# Editing a minibinder against a DUF1428 protein

The starting design is a helical minibinder of 69 residues. It sets its second and third helices, and the loop between them, against a DUF1428 domain-containing protein from Alphaproteobacteria.

Target sequence: MSYVNDSVTPVPSDARDAYVASAKQAWALLAEYGALEISENWGDKVPSGQHTDFLRAVDLRDDETIVFSWVRWPDRDTAERCEAAMQNDHRFGALPMPFDGTRMIYGGFTNLFTARADDTPPR

Starting design: SLEELIEAAIKAAEEGSEEAREEVYRAVSEYIKKELGKDFNPPQLAWLANQLIRALEELAAERRRRRRQ

Predicted structure:
Amino acid sequence: MSYVNDSVTPVPSDARDAYVASAKQAWALLAEYGALEISENWGDKVPSGQHTDFLRAVDLRDDETIVFSWVRWPDRDTAERCEAAMQNDHRFGALPMPFDGTRMIYGGFTNLFTARADDTPPR
Amino acid sequence: SLEELIEAAIKAAEEGSEEAREEVYRAVSEYIKKELGKDFNPPQLAWLANQLIRALEELAAERRRRRRQ
Repeated sequence: MSYVNDSVTPVPSDARDAYVASAKQAWALLAEYGALEISENWGDKVPSGQHTDFLRAVDLRDDETIVFSWVRWPDRDTAERCEAAMQNDHRFGALPMPFDGTRMIYGGFTNLFTARADDTPPR
Repeated sequence: SLEELIEAAIKAAEEGSEEAREEVYRAVSEYIKKELGKDFNPPQLAWLANQLIRALEELAAERRRRRRQ
């Protein structure tokens, strides 16, 4: 059963290129530990809500943009081995991280369902 | 302790070795867990370690400049 780590990060709006460069470096390490996919998504239309929203979740500031991210793992054990390695493999601490990490949110999720459009050509 | 972290950072700056950098990261990670709390998520721990290491490198460089020997 696949496993996903999701995060929401408040990134300075003028740091988009630096964030993408950071994410590419992080991917090399994550792929080494067995990650299957990374996706980094720059906020465009992120509305406020009546009770809560993405903006409040990270206490977004006026000069920041929401980044919604996930990393897909083959299973929970593989993801957990990487999490343990983040505490010991100094290469994770050497990554450029052009954002306020104290306000990011992060969690692990068991994949319940995934569907992709199938574009099988006719015979 | 903080003093042990600064000395480790000085050693890493003088040696430039991967082993010395790894020792600094491990010591910083333990310091964060012990002194700042256990509830940081893994990316936050890496972020905090990065911030602290940069501060330690600045302090180490300043101490090296002030030492005549």

Helix 2 of the binder lies along the target's M86 to G93, with E18, R21 and E22 gathered around H90 and Y25 spread across the stretch. The binder's loop and the start of helix 3 meet the target's M104 and Y106. Further along helix 3, W47 covers the target's M97 and F99 to T102, and N50 hydrogen bonds to exposed target backbone.

All structures and outcomes here are computed: a prediction model's score for the interface judges each edit, and nothing is measured in an assay.

## Trial 1: S to V at position 29

The binder's S29, in helix 2, only grazes the target's Q87. With valine there, the design is superior by the score and becomes the current lead. V29 packs against Q87, and the binder's R26 gains a hydrogen bond to the target's N88. Valine's methyl groups probably cover the hydrocarbon part of the glutamine better than a small hydroxyl can.

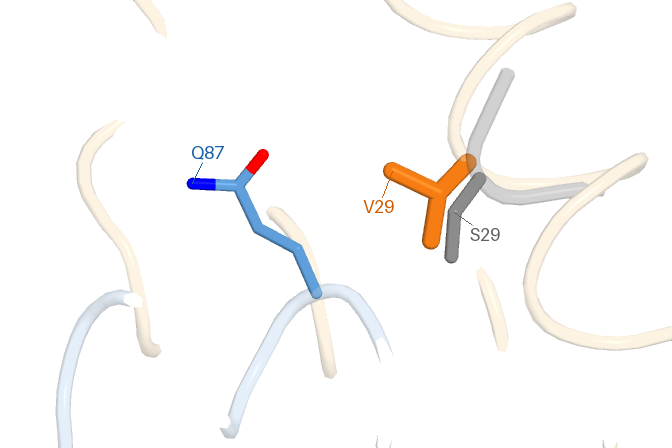
S to V at position 29 beside Q87, with the old side chain in gray, the new one in orange and the target's residues in blue. Only one of the repeated predictions is pictured each time, with dashes for its possible hydrogen bonds; some don't hold up in repeat predictions, and the text doesn't count them.

## Trial 2: V to Q at position 29

Glutamine now replaces the valine that rests on the target's Q87. This edit is expected to reduce affinity, so valine stays. Q29 still packs on Q87 and adds a hydrogen bond to the target's M86 backbone, but the binder loses the R26 bond to N88 and the L45 contact with Q87. The longer polar side chain may unsettle its neighbors by more than its new bond repays.

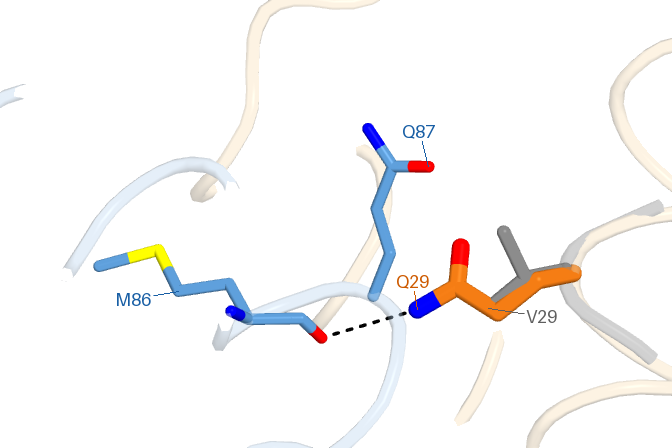
V to Q at position 29, with the target's M86 and Q87.

## Trial 3: A to V at position 46

A46, in the binder's helix 3, touches the target's F92. Valine is expected to enhance affinity and is carried forward. V46 reaches M86 and M97 as well as F92, while the binder's N50 gives up packing on M97 and gains a bond to the target's L95 backbone. The likely explanation is that valine fills a hydrophobic space that alanine leaves partly empty.

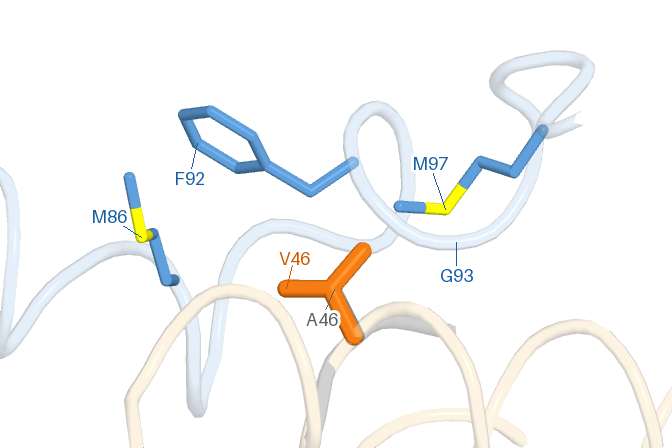
A to V at position 46, among the target's M86, F92, G93 and M97.

## Trial 4: E to N at position 22

In the current lead, E22 of helix 2 just brushes the target's N88 and H90. The asparagine variant is superior by the score and takes over as lead. N22 hydrogen bonds to the H90 backbone, which suggests that the shorter side chain puts its polar end at a better distance. Other contacts shift too: the binder's R26, P42 and Q44 gain packing on N88, M86 and T102 respectively, while E18 loses packing on H90 and Q44 loses its bond to the G101 backbone.

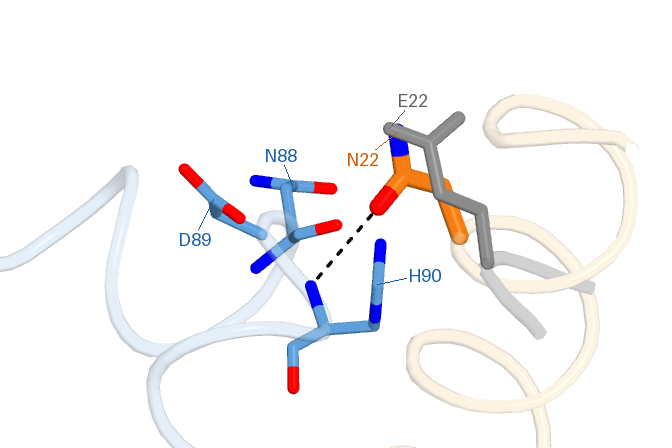
E to N at position 22, near the target's N88, D89 and H90.

## Trial 5: I to V at position 53

The binder's I53, in helix 3, has no consistent contact with the target. Shortening it to valine leaves the score essentially unchanged, and the lead keeps isoleucine. V53 makes no lasting contact either, as one might expect of a conservative edit outside the contact surface. The binder's N50 picks up the target's M97 and P42 loses M86, with no evident net effect.

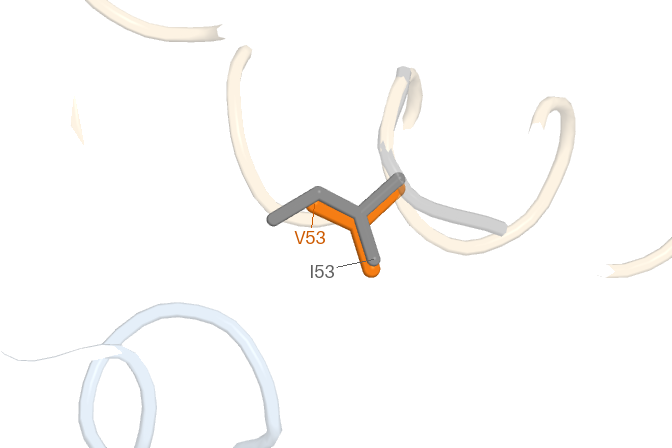
I to V at position 53, with no target residue near enough to be drawn.

## Trial 6: E to D at position 18 and W to Y at position 47

The binder's E18 hydrogen bonds to the target's H90. W47 packs on the target's M97, F99, D100, G101 and T102 and bonds to the F99 backbone. Together, the two edits are expected to enhance affinity, and both enter the current lead.

D18 keeps the H90 bond, and Y47 keeps the tryptophan's partners except F99. The binder's N41 also loses Y106, and V46 loses M97. These thinner contacts do not explain the gain. A smaller ring may sit more comfortably on this target loop, but neither edit is tested alone, so neither can take the credit.

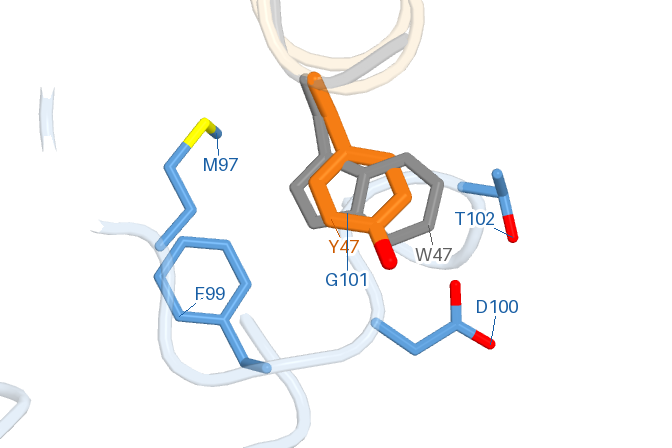
W to Y at position 47, against the target's M97, F99, D100, G101 and T102.

## Trial 7: R to K at position 21

R21 in the binder's helix 2 leans on the target's H90. By the score, lysine is about equivalent, and arginine is retained. K21 packs on the same histidine, so either long, positively charged side chain seems to serve.

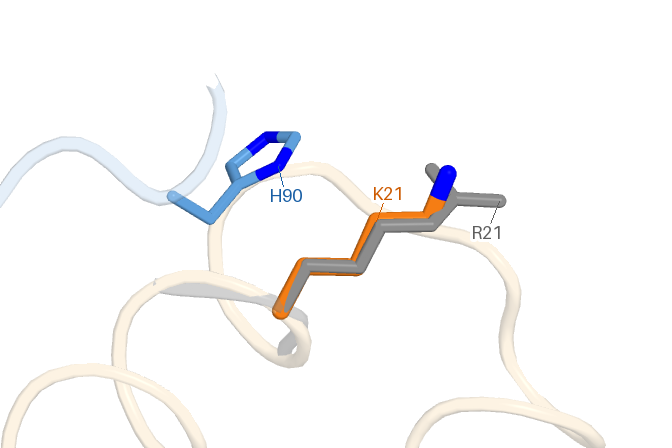
R to K at position 21, next to the target's H90.

## Trial 8: P to W at position 42

At the start of the binder's helix 3, P42 nestles against the target's E83, M86 and Y106. Tryptophan is expected to reduce affinity sharply and is discarded. W42 hydrogen bonds to E83 and packs on E83 and Q87, but no longer meets M86 or Y106. The binder's Q44 loses its bond to the M104 backbone, and L45 loses Q87. The indole is probably too large for this spot, and proline's rigidity at the head of the helix may be missed.

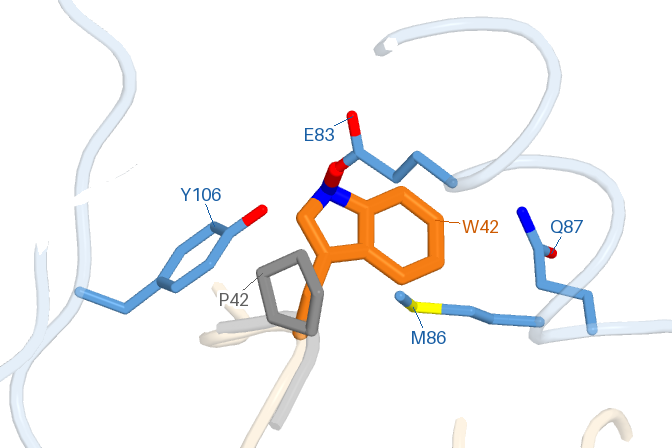
P to W at position 42, with the target's E83, M86, Q87 and Y106.

## Trial 9: L to D at position 48

The binder's L48, also in helix 3, packs on the target's T102. The aspartate variant is far inferior by the score, so leucine remains. D48 finds no stable partner on the target. The binder also loses the N41 bond to the M104 backbone, the P42 contact with M86 and the Y47 contact with D100. A carboxylate is costly to shield from water and is a weaker helix former than leucine, and either could disturb this part of the interface.

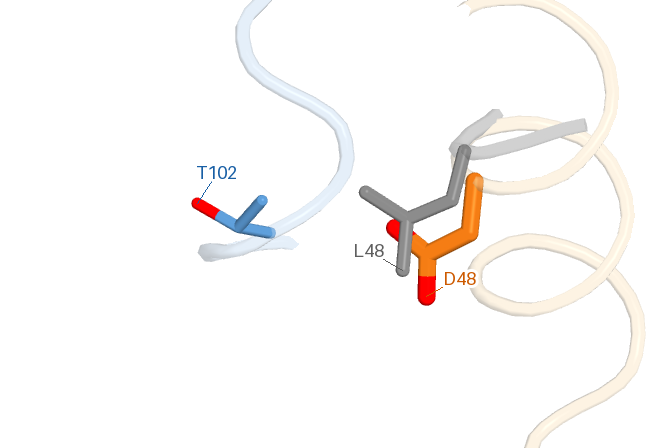
L to D at position 48, beside the target's T102.

## Trial 10: N to S at position 50

The binder's N50 bonds to the backbone of the target's G93 and L95 and packs on G93 and M97. Serine makes little difference to the score, and the lead is unchanged. S50 holds only G93, through packing and a backbone bond. The L95 and M97 contacts from this position appear to be dispensable.

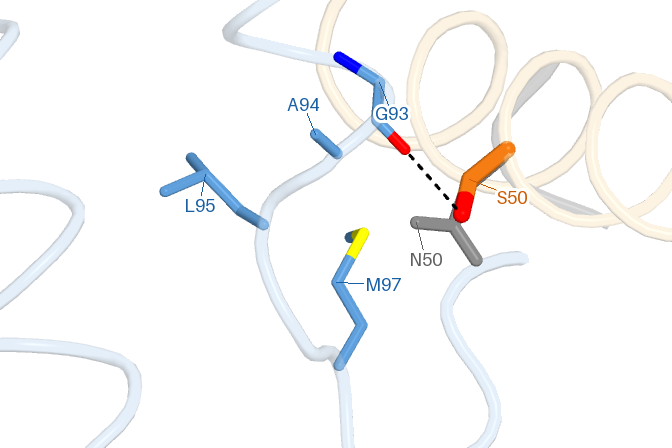
N to S at position 50, with the target's G93, A94, L95 and M97.

## Trial 11: V to S at position 29

This edit restores the starting serine where the binder's V29 packs on the target's Q87. The result is inferior by the score, and valine is kept. S29 again hardly reaches Q87. The binder's V46 regains M97, but P42 loses M86 and Q44 loses its M104 bond. Valine has now outscored both serine and glutamine, which points to a preference for compact, nonpolar bulk here.

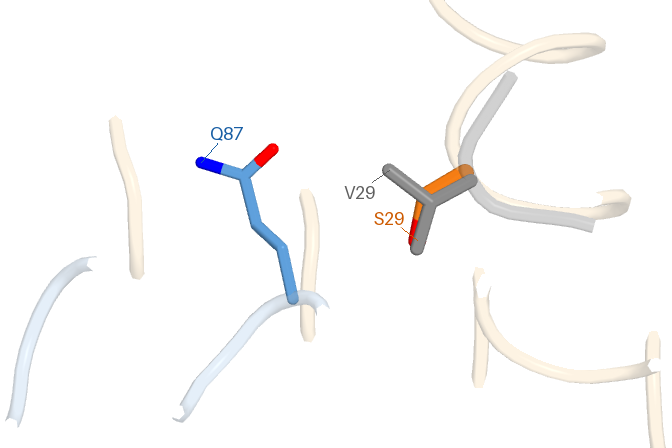
V to S at position 29, facing the target's Q87.

## Trial 12: P to V at position 43

P43, in the first turn of the binder's helix 3, lies on the target's M104 and Y106. With valine, predicted affinity is much the same, so proline stays. V43 covers the same partners, suggesting that a small hydrophobic side chain is enough. The binder's R54 gains a bond to the L95 backbone, while the P42 contact with M86 and the Q44 bond to M104 disappear. Those losses evidently need not lower the score, so they are weak explanations on their own in other trials.

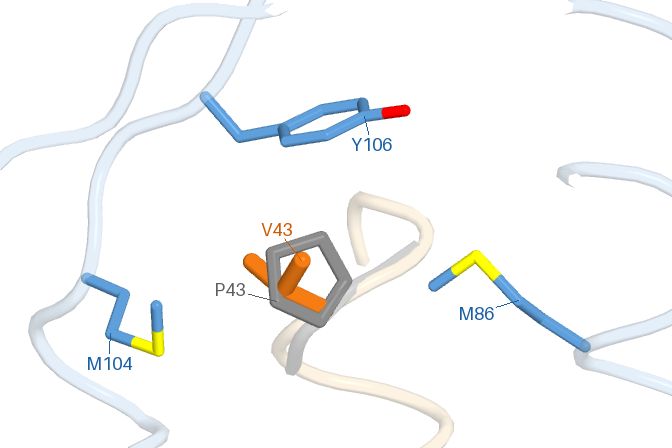
P to V at position 43, with the target's M86, M104 and Y106.

## Trial 13: Y to S at position 25

The binder's Y25 spans the target's M86 through H90, touches G93 and hydrogen bonds to the M86 backbone. Cutting it back to serine is expected to reduce affinity, and the edit is dropped. S25 reaches only H90, and the binder's P42 loses M86. Serine has a hydroxyl too, but presumably needs tyrosine's ring to cover this surface and carry that hydroxyl to the backbone.

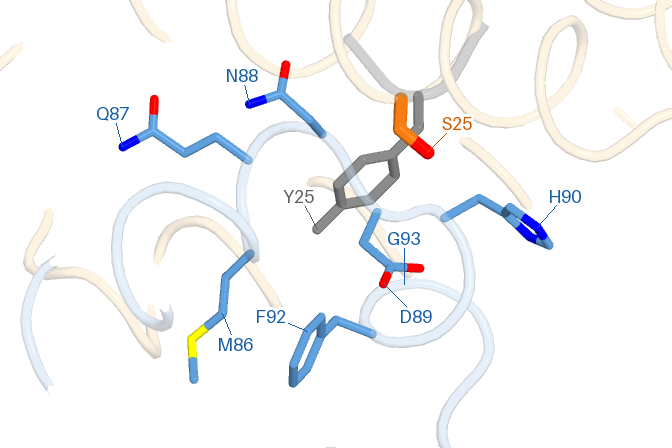
Y to S at position 25, along the target's M86 to H90, F92 and G93.

## Trial 14: N to R at position 50

Arginine replaces the binder's N50, which bonds to the target's G93 and L95 backbone and touches M97. The score is about level with the current lead, which keeps asparagine. R50 packs on G93, L95 and M97 and retains only the L95 bond. Serine, asparagine and arginine each find a backbone partner here, which may be why size and charge matter so little.

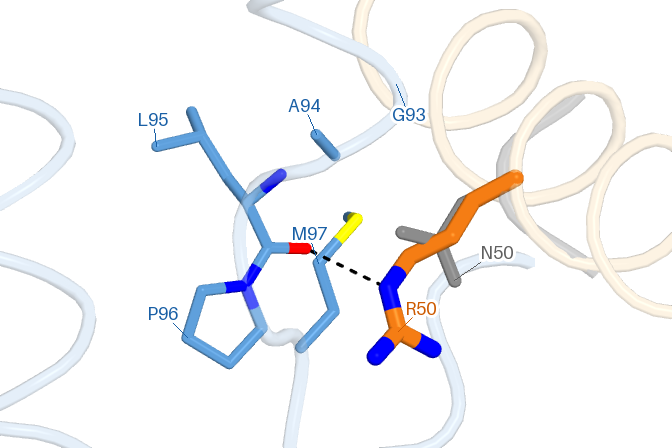
N to R at position 50, beside the target's G93 to M97.

## Trial 15: K to R at position 33 and Q to R at position 44

The binder's K33, in helix 2, hydrogen bonds to the target's Q87. Q44, in helix 3, bonds to the backbone of the target's T102 and M104 and packs on T102. The double edit is expected to reduce affinity greatly, and neither change is adopted.

R33 keeps the Q87 bond, and R44 keeps T102 but releases M104. The binder's N41 trades its M104 bond for packing on Y106, and P42 loses M86. Losing both backbone bonds to M104 is a plausible cause, but the trial cannot assign the damage to either arginine.

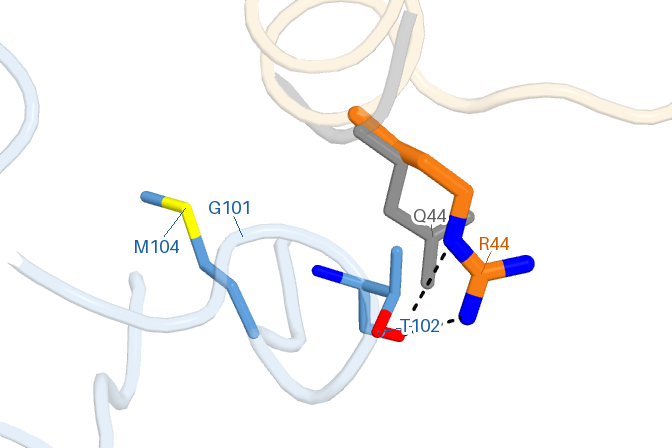
Q to R at position 44, with the target's G101, T102 and M104.

## Trial 16: N to D at position 22 and R to K at position 65

The binder's N22 bonds to the target's H90 backbone, while R65, far along helix 3, has no regular target contact. The pair scores on a par with the current lead and is not taken up. D22 preserves the bond despite sitting near the like charge of the target's D89, and K65 still makes no steady contact. This hints that length matters more than charge at position 22, although the paired edit limits that inference.

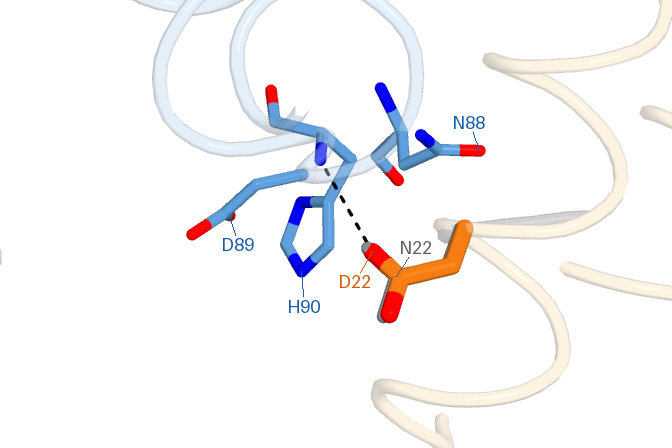
N to D at position 22, near the target's N88, D89 and H90.

## Trial 17: N to M at position 41

From the binder's loop, N41 hydrogen bonds to the target's M104 backbone. Methionine proves inferior by the score, so asparagine stays. M41 packs on the target's I105 and Y106 but lacks that bond, and the binder's P42 and Q44 lose packing on M86 and T102 respectively. The added hydrophobic contact apparently cannot replace a short polar link that helps position the loop.

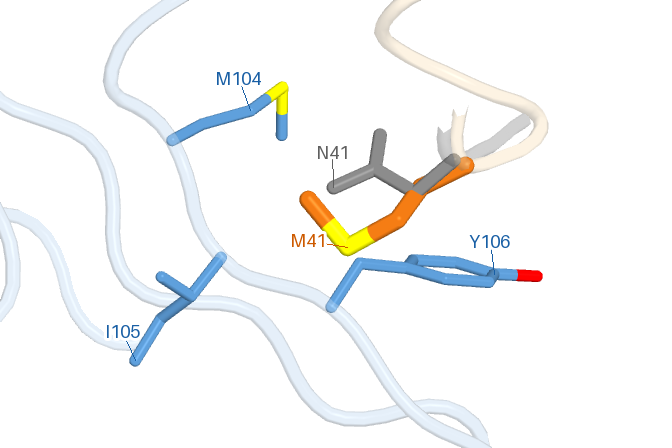
N to M at position 41, with the target's M104, I105 and Y106.

## The final design

The best design overall is the lead from trial 6. It is far superior to the starting design by the score, and its interface is predicted with confidence. It carries E to D at position 18, E to N at position 22, S to V at position 29, A to V at position 46 and W to Y at position 47.

Final design: SLEELIEAAIKAAEEGSDEARNEVYRAVVEYIKKELGKDFNPPQLVYLANQLIRALEELAAERRRRRRQ

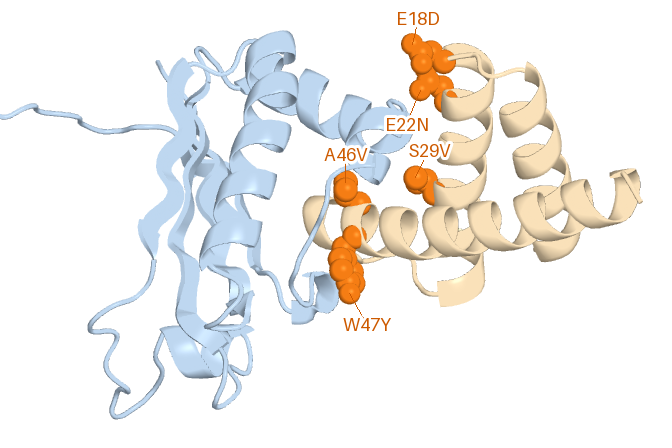
The whole final complex, with the target in pale blue, the binder in pale orange and the side chains that differ from the start as orange spheres.

## What this target wants from a binder

Along the binder's helix 2, the predictions favor tyrosine at position 25 across the target's M86 to H90, a compact valine at 29 against Q87, and a short polar residue at 22 that bonds to the H90 backbone. Arginine and lysine serve equally at 21.

In the loop and helix 3, they favor asparagine at 41 bonded to the target's M104 backbone, with glutamine at 44 retained beside it. Close packing comes from proline at 42, proline or valine at 43, valine at 46 against M86 and F92, and leucine at 48 on T102. Tyrosine at 47 and aspartate at 18 are supported only as a pair. Position 50 accepts polar side chains of very different sizes that reach the target's backbone.

The predictions argue against tryptophan at 42, aspartate at 48 and paired arginines at 33 and 44 most strongly, and also against serine at 25, serine or glutamine at 29 and methionine at 41. Overall, they favor side chains that fit the available space and preserve the surrounding interface over ones that simply add a contact.